A phenylalanine on a strand of a bacterial conjugal transfer protein lay within the site approached by this 93-residue minibinder, in the company of two leucines and an arginine. All structures here were computed, and every effect on binding was a judgement drawn from a prediction model's assessment of the interface, not a measurement.

Target sequence: MNYRKDERQWLLCPICKNKTRLQIRNDTELKNFPLFCPKCKQETLINVKQFNVSVIKEPDAKTQSR

Starting binder: PPLSLSEEEKRDLIMELRAIVRQLIRMVDRGDPEIVLNNIEQLAEGFEYYIARAMARMARRVRRAGAVRSPEKFKRILLDVYEEHRREIMAVQ

Predicted starting complex, target first:
């Protein structure tokens, strides 16, 4: 679908819709990435694939002791 | 890079870098280091200057040390680069 090698989009905060500091391309793949919004200061976990951004519920913190 | 950063801009950049590093360490602990390295490399291409530099340095050191196969070395590198970049951000005029 996207055939341009330098096509970039600003990743928008899923909460406040302001631009974040991250640009993505159609071939960007992020899994379980902690997005920080510089505007609303919220932290969300996301997956990114083919310009699709989905918000993930954070895994339970009880497994951090490992 | 910007010639100067306000104290608020410095704080925001450090908070963002810390949040990223904290989650990357959690991903290394969950036993998926190839995904972690791939995320770092993608982030180095997509972030603005200060965070992109930190991600590129992390990726370069992890590859040079072969640390994908050593979670403790991987996490040490992430923490070392975080601290180096925190200090560099704080030192900007």
């Amino acid at each position: 679908m996207n055939y341009r090698k330098d096509e970039r989009q600003w990743l928008l905060c899923p909460i406040c819709k302001n631009k974040t500091r991250l640009q993505i391309r159609n071939d960007t793949e992020l899994k379980n990435f902690p997005l920080f919004c510089p505007k609303c200061k919220q932290e969300t976990l996301i997956n990114v694939k083919q310009f699709n951004v989905s918000v993930i519920k954070e895994p339970d913190a009880k497994t951090q002791s490992r | 890079p910007p010639l100067s950063l306000s104290e608020e801009e410095k704080r925001d950049l450090i908070m963002e870098l810390r949040a990223i590093v904290r989650q990357l360490i959690r991903m290394v602990d969950r036993g998926d280091p190839e995904i972690v390295l791939n995320n770092i490399e993608q982030l180095a291409e997509g972030f603005e200057y200060y965070i992109a530099r930190a991600m590129a340095r992390m990726a370069r050191r992890v590859r040079r040390a072969g640390a994908v196969r050593s979670p403790e070395k991987f996490k040490r590198i992430l923490l070392d680069v975080y601290e180096e970049h925190r200090r560099e951000i704080m030192a900007v005029q």

That phenylalanine, target F33, was contacted by binder I20 from helix 1, L43 from helix 2 and F47 from the following loop. Helix 1 also formed salt bridges with target R21, K41 and E43, while binder G46 and E48 made backbone-to-backbone hydrogen bonds with target Q23 and R21. Each round altered the best design so far, the incumbent, and was compared with it.

Round 1 made E45Q in helix 2, and the variant ranked about level with the start. The glutamate had formed a salt bridge with target R25 and a backbone hydrogen bond to target R8, whereas the neutral glutamine only grazed R8. That charge pair appeared dispensable, and the start remained the incumbent.

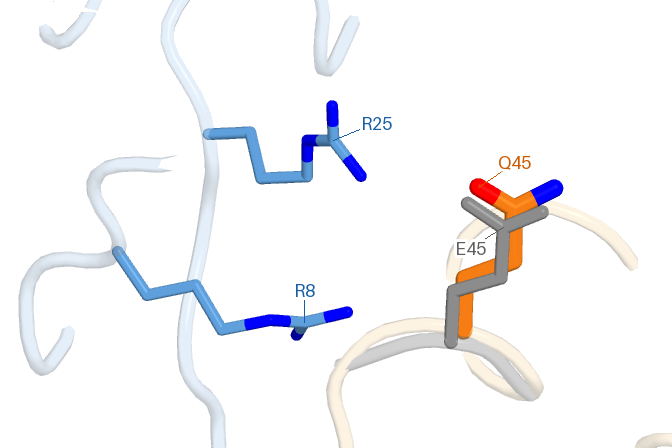
E45Q beside target R8 and R25, with the old side chain in gray, the new one in orange and target residues in blue. Dashes in these pictures mark polar contacts in a single prediction; the description keeps to bonds found in a majority of the models.

Round 2 combined D12W and L13K in helix 1, and predicted binding was weaker. Binder D12 had paired with target K41, and binder L13 had rested against target R21. The variant could not be placed reliably, so its contacts were unknown. Removing an acid and adding a base near two positive target residues plausibly hurt, although the two changes were not separated.

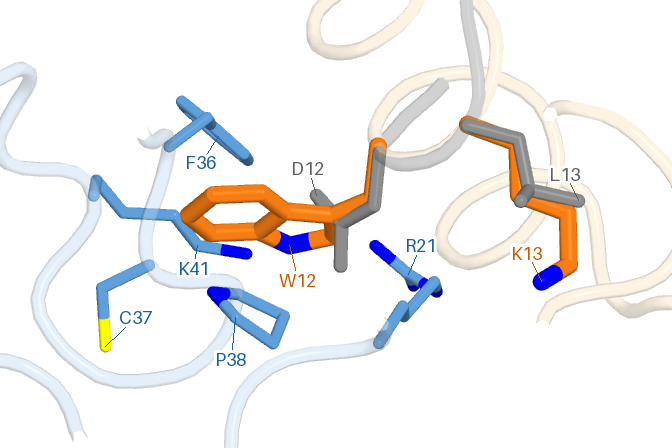
D12W and L13K, laid onto the earlier design's pose, with target R21, F36, P38 and K41.

In round 3, R26G in helix 1 left the modelled interaction about as strong as before. The arginine had only brushed target Q64, and glycine made no lasting contact, so there was probably little to lose. The change was not kept.

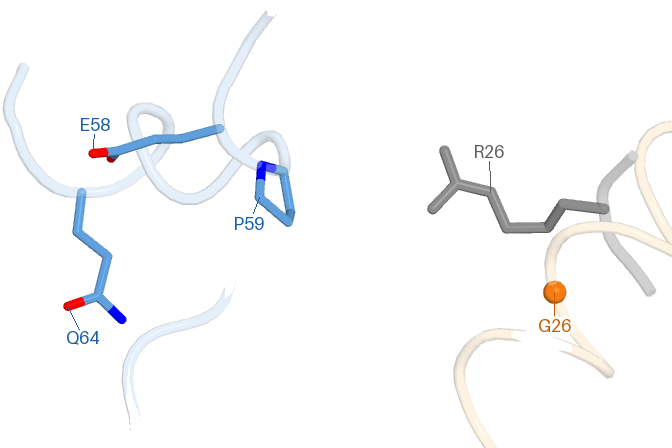
R26G with target E58, P59 and Q64.

Round 4 made L24F in helix 1, and the design ranked far higher, becoming the incumbent. Neither side chain held a steady contact with the target, and the only difference elsewhere was that binder E48 left target W10. The contacts did not explain the gain. The larger ring may have improved packing within the binder, next to the residues facing the target.

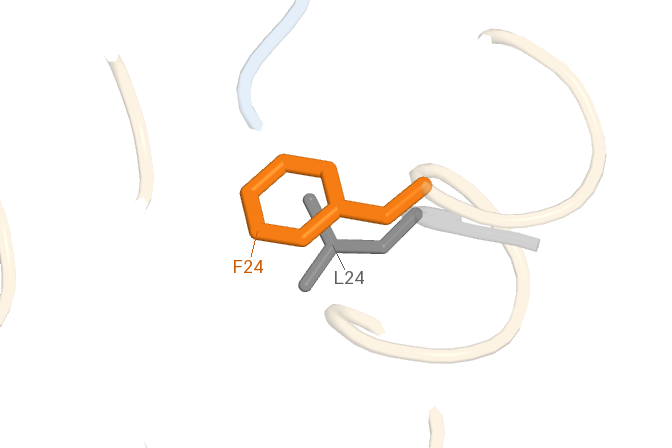
L24F, with no target residue near enough to be drawn.

Round 5 paired E16D in helix 1 with F47Y in the loop, and predicted binding was far weaker. The shorter acid kept its salt bridge with target R21, and tyrosine lay against target R21, L22 and F33 as phenylalanine had. Binder M15, however, lost contact with target F36. A hydroxyl in a largely nonpolar spot or the aspartate's shorter reach could have been costly, but neither could be blamed alone.

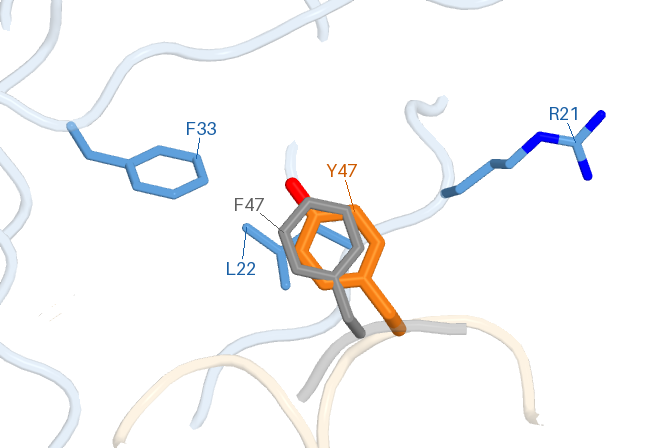
F47Y with target R21, L22 and F33.

With L43K in helix 2, round 6 ranked far lower. Lysine met the same target residues as leucine, L22, L30 and F33, and binder Q23 lost its hydrogen bond to the backbone of target N32. The likely cost was a charge pressed against three hydrophobic side chains, which offered nothing to replace the water around it.

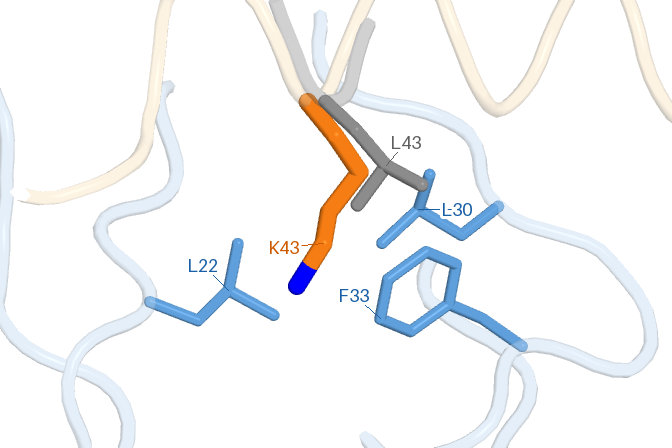
L43K with target L22, L30 and F33.

Round 7 tried F47W in the loop, and the modelled interaction got much weaker. Tryptophan still reached target R21, L22 and F33, but binder I20 came away from F33, and the bond from binder Q23 to target N32 was lost. New contacts, including one from binder Q23 to target E43, did not compensate. The bulkier ring seemed to have disturbed the seating of helix 1.

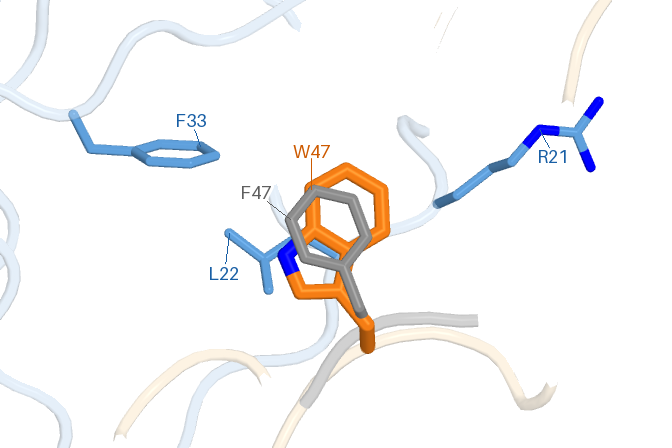
F47W with target R21, L22 and F33.

Round 8 brought I14L in helix 1 together with E45D in helix 2, and the ranking hardly moved. Position 14 had no steady target contact with either residue. Binder E45 only skimmed target R8 and R25 in this incumbent, while aspartate formed salt bridges with both and a backbone hydrogen bond to R8. As in round 1, charge pairs here seemed to count for little, perhaps because water competed for them. Neither change was kept.

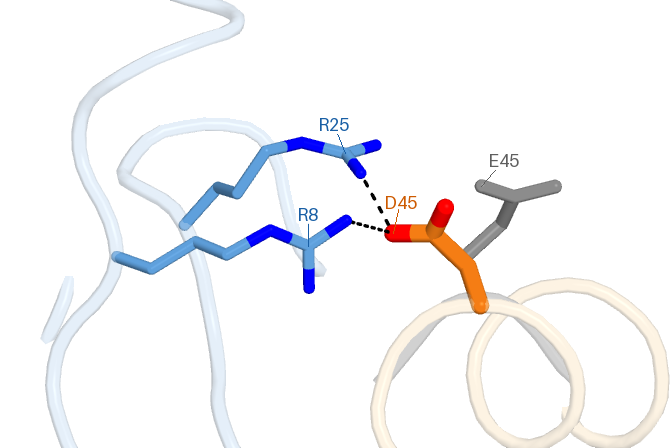
E45D with target R8 and R25.

Predicted binding weakened in round 9, which made M27T in helix 1. Methionine had lain against target N32, but the short, branched threonine made no steady contact, and binder Q23 again lost its bond to the N32 backbone. The long side chain may have helped hold this part of the helix against the strand.

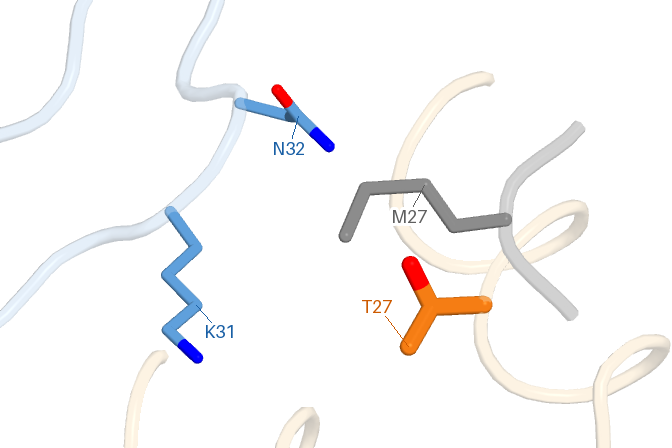
M27T with target K31 and N32.

Round 10 combined E9I in helix 1 with F47H in the loop and ranked lower. Binder E9 had made only a glancing contact with target R21, and isoleucine made no steady one. Histidine stayed against target R21 and L22 and added a hydrogen bond to the R21 backbone, but lost target F33. Binder L43 also left target L30, and the bond from binder Q23 to target N32 disappeared. A smaller, more polar ring probably covered the hydrophobic patch less well, though its effect was not isolated.

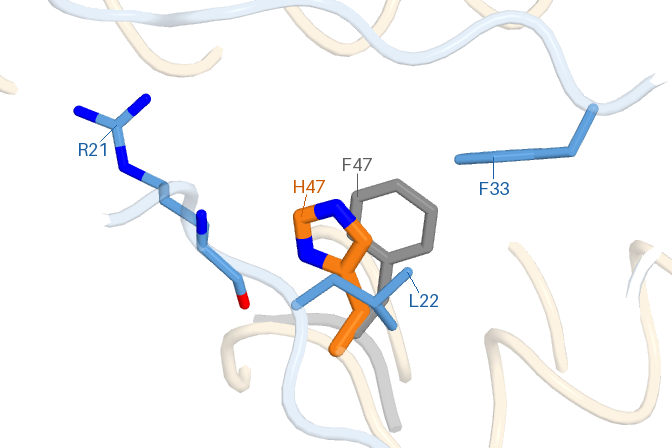
F47H with target R21, L22 and F33.

Round 11 placed G46L at the end of helix 2, and predicted binding was essentially unchanged. Leucine preserved the backbone hydrogen bond with target Q23 and added packing against target Q23, R25 and T28. There was evidently room for a side chain but no clear reward, so glycine stayed.

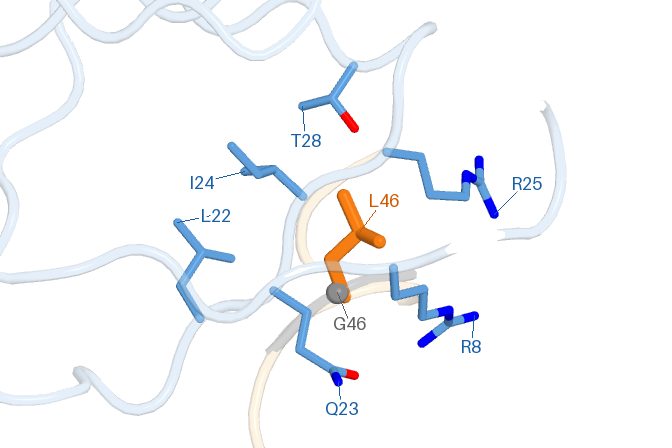
G46L with target Q23, R25, T28 and their neighbours.

Round 12 made P33G and N39I, both in helix 2, and the modelled interaction got stronger. Binder position 33 had no steady target contact before or after. Binder N39 had touched target L30 and hydrogen-bonded to the backbone of target K31, and isoleucine gave up that bond to pack against both residues. Nonpolar contact may have suited this strand better, though removing the proline could also have adjusted the helix. Both changes joined L24F in the incumbent.

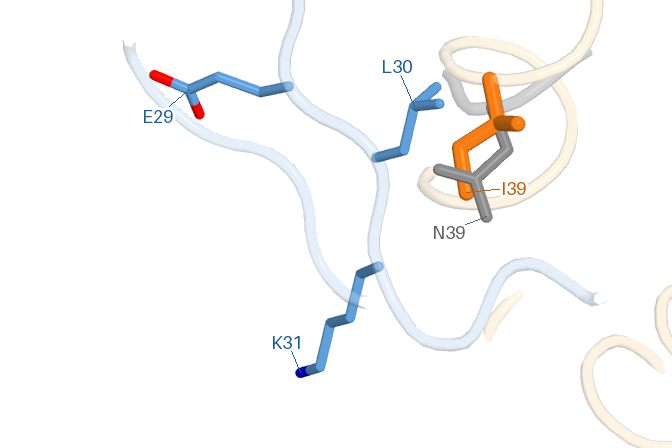
N39I with target E29, L30 and K31.

Round 13 repeated G46L on the new incumbent, and the two ranked about equally. Leucine again kept glycine's backbone bond with target Q23, and now reached target R8 as well as Q23, R25 and T28. The extra contact brought no evident benefit in either background, and the change was dropped.

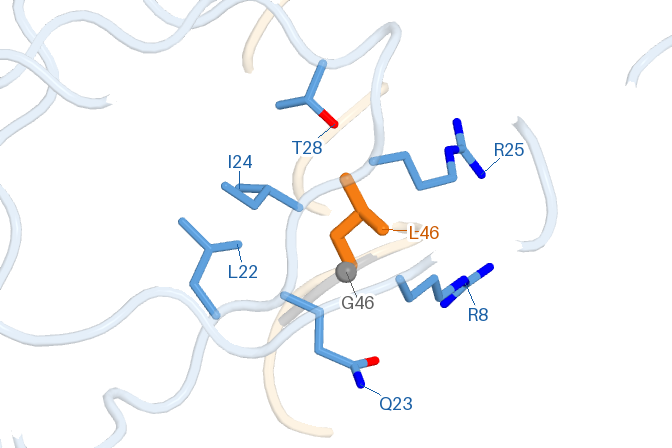
G46L with target R8, Q23, R25 and T28.

In round 14, A19I in helix 1 gave stronger predicted binding and was carried forward. Alanine had scarcely reached target P34 and E43, whereas isoleucine settled against both and against target F36. The larger hydrophobic side chain probably filled a gap between the helix and the target's strands.

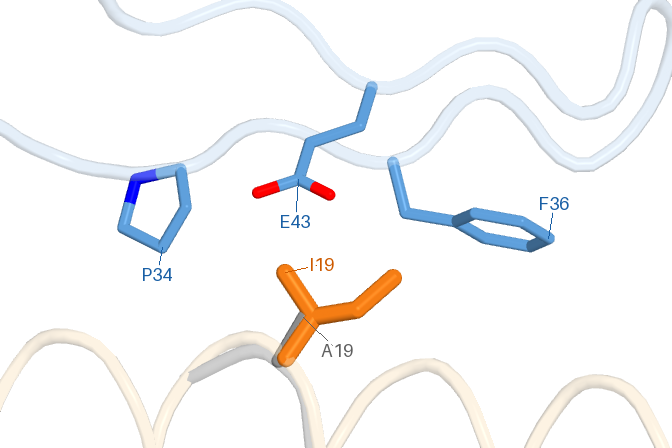
A19I with target P34, F36 and E43.

Round 15 tried L43I in helix 2, and the modelled interaction held steady. Isoleucine retained the contacts with target L22, L30 and F33, while binder F24 and I39 gained contact with F33. Set beside L43K, this suggested that hydrophobic character mattered more here than exact branching. The incumbent kept leucine.

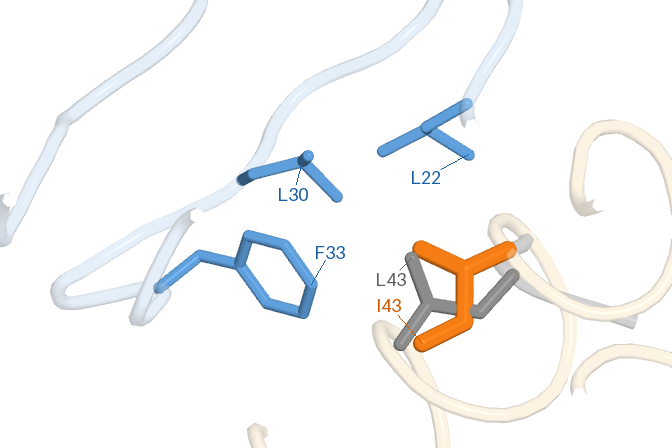
L43I with target L22, L30 and F33.

Round 16 introduced R22P into helix 1, with no appreciable shift in rank. Arginine's salt bridge with target E43 vanished, and proline made no steady contact. Elsewhere, binder D12 lost its packing against target K41 and gained a salt bridge with target R21, and binder Q42 met target L30. The E43 bridge looked dispensable or was offset by these shifts. Proline, which generally strains a helix, was not adopted.

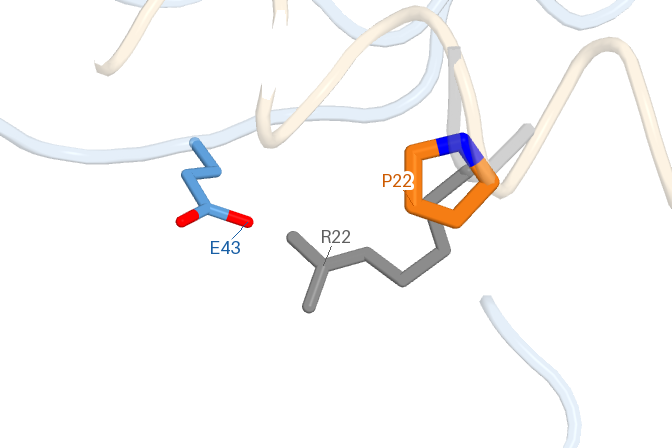
R22P with target E43.

The best design overall came from round 14. It carried A19I, L24F, P33G and N39I, ranked far higher than the start and had a confidently predicted interface.

Final binder: PPLSLSEEEKRDLIMELRIIVRQFIRMVDRGDGEIVLNIIEQLAEGFEYYIARAMARMARRVRRAGAVRSPEKFKRILLDVYEEHRREIMAVQ

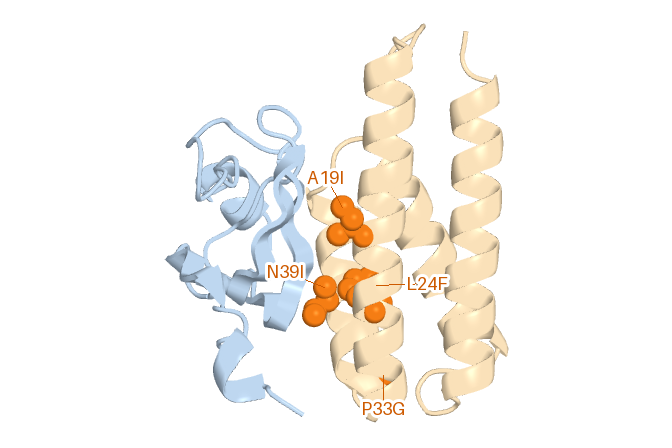
The final complex, with the target in pale blue, the binder in pale orange and side chains that differ from the start as orange spheres.

The predictions favored a binder that covered target L22, L30 and F33 with well-fitted hydrophobic side chains: phenylalanine at binder position 47, leucine or isoleucine at 43, and I20 alongside. They also favored isoleucine at 19 against target P34 and F36, methionine over threonine at 27, and phenylalanine at 24, whose benefit the contacts left unexplained. Isoleucine at 39 was favored together with glycine at 33. Around this core, the best design kept hydrogen bonds from binder Q23, G46 and E48 to the target backbone, and acids at binder positions 8, 12 and 16 facing target K41 and R21.

The predictions argued against lysine at binder position 43 and tryptophan at 47. Tyrosine or histidine at 47 and the D12W and L13K pair also ranked lower, though only as combined changes. Extra salt bridges at 45 and extra bulk at 46 earned nothing, so the predictions favored a close hydrophobic fit over simply adding contacts.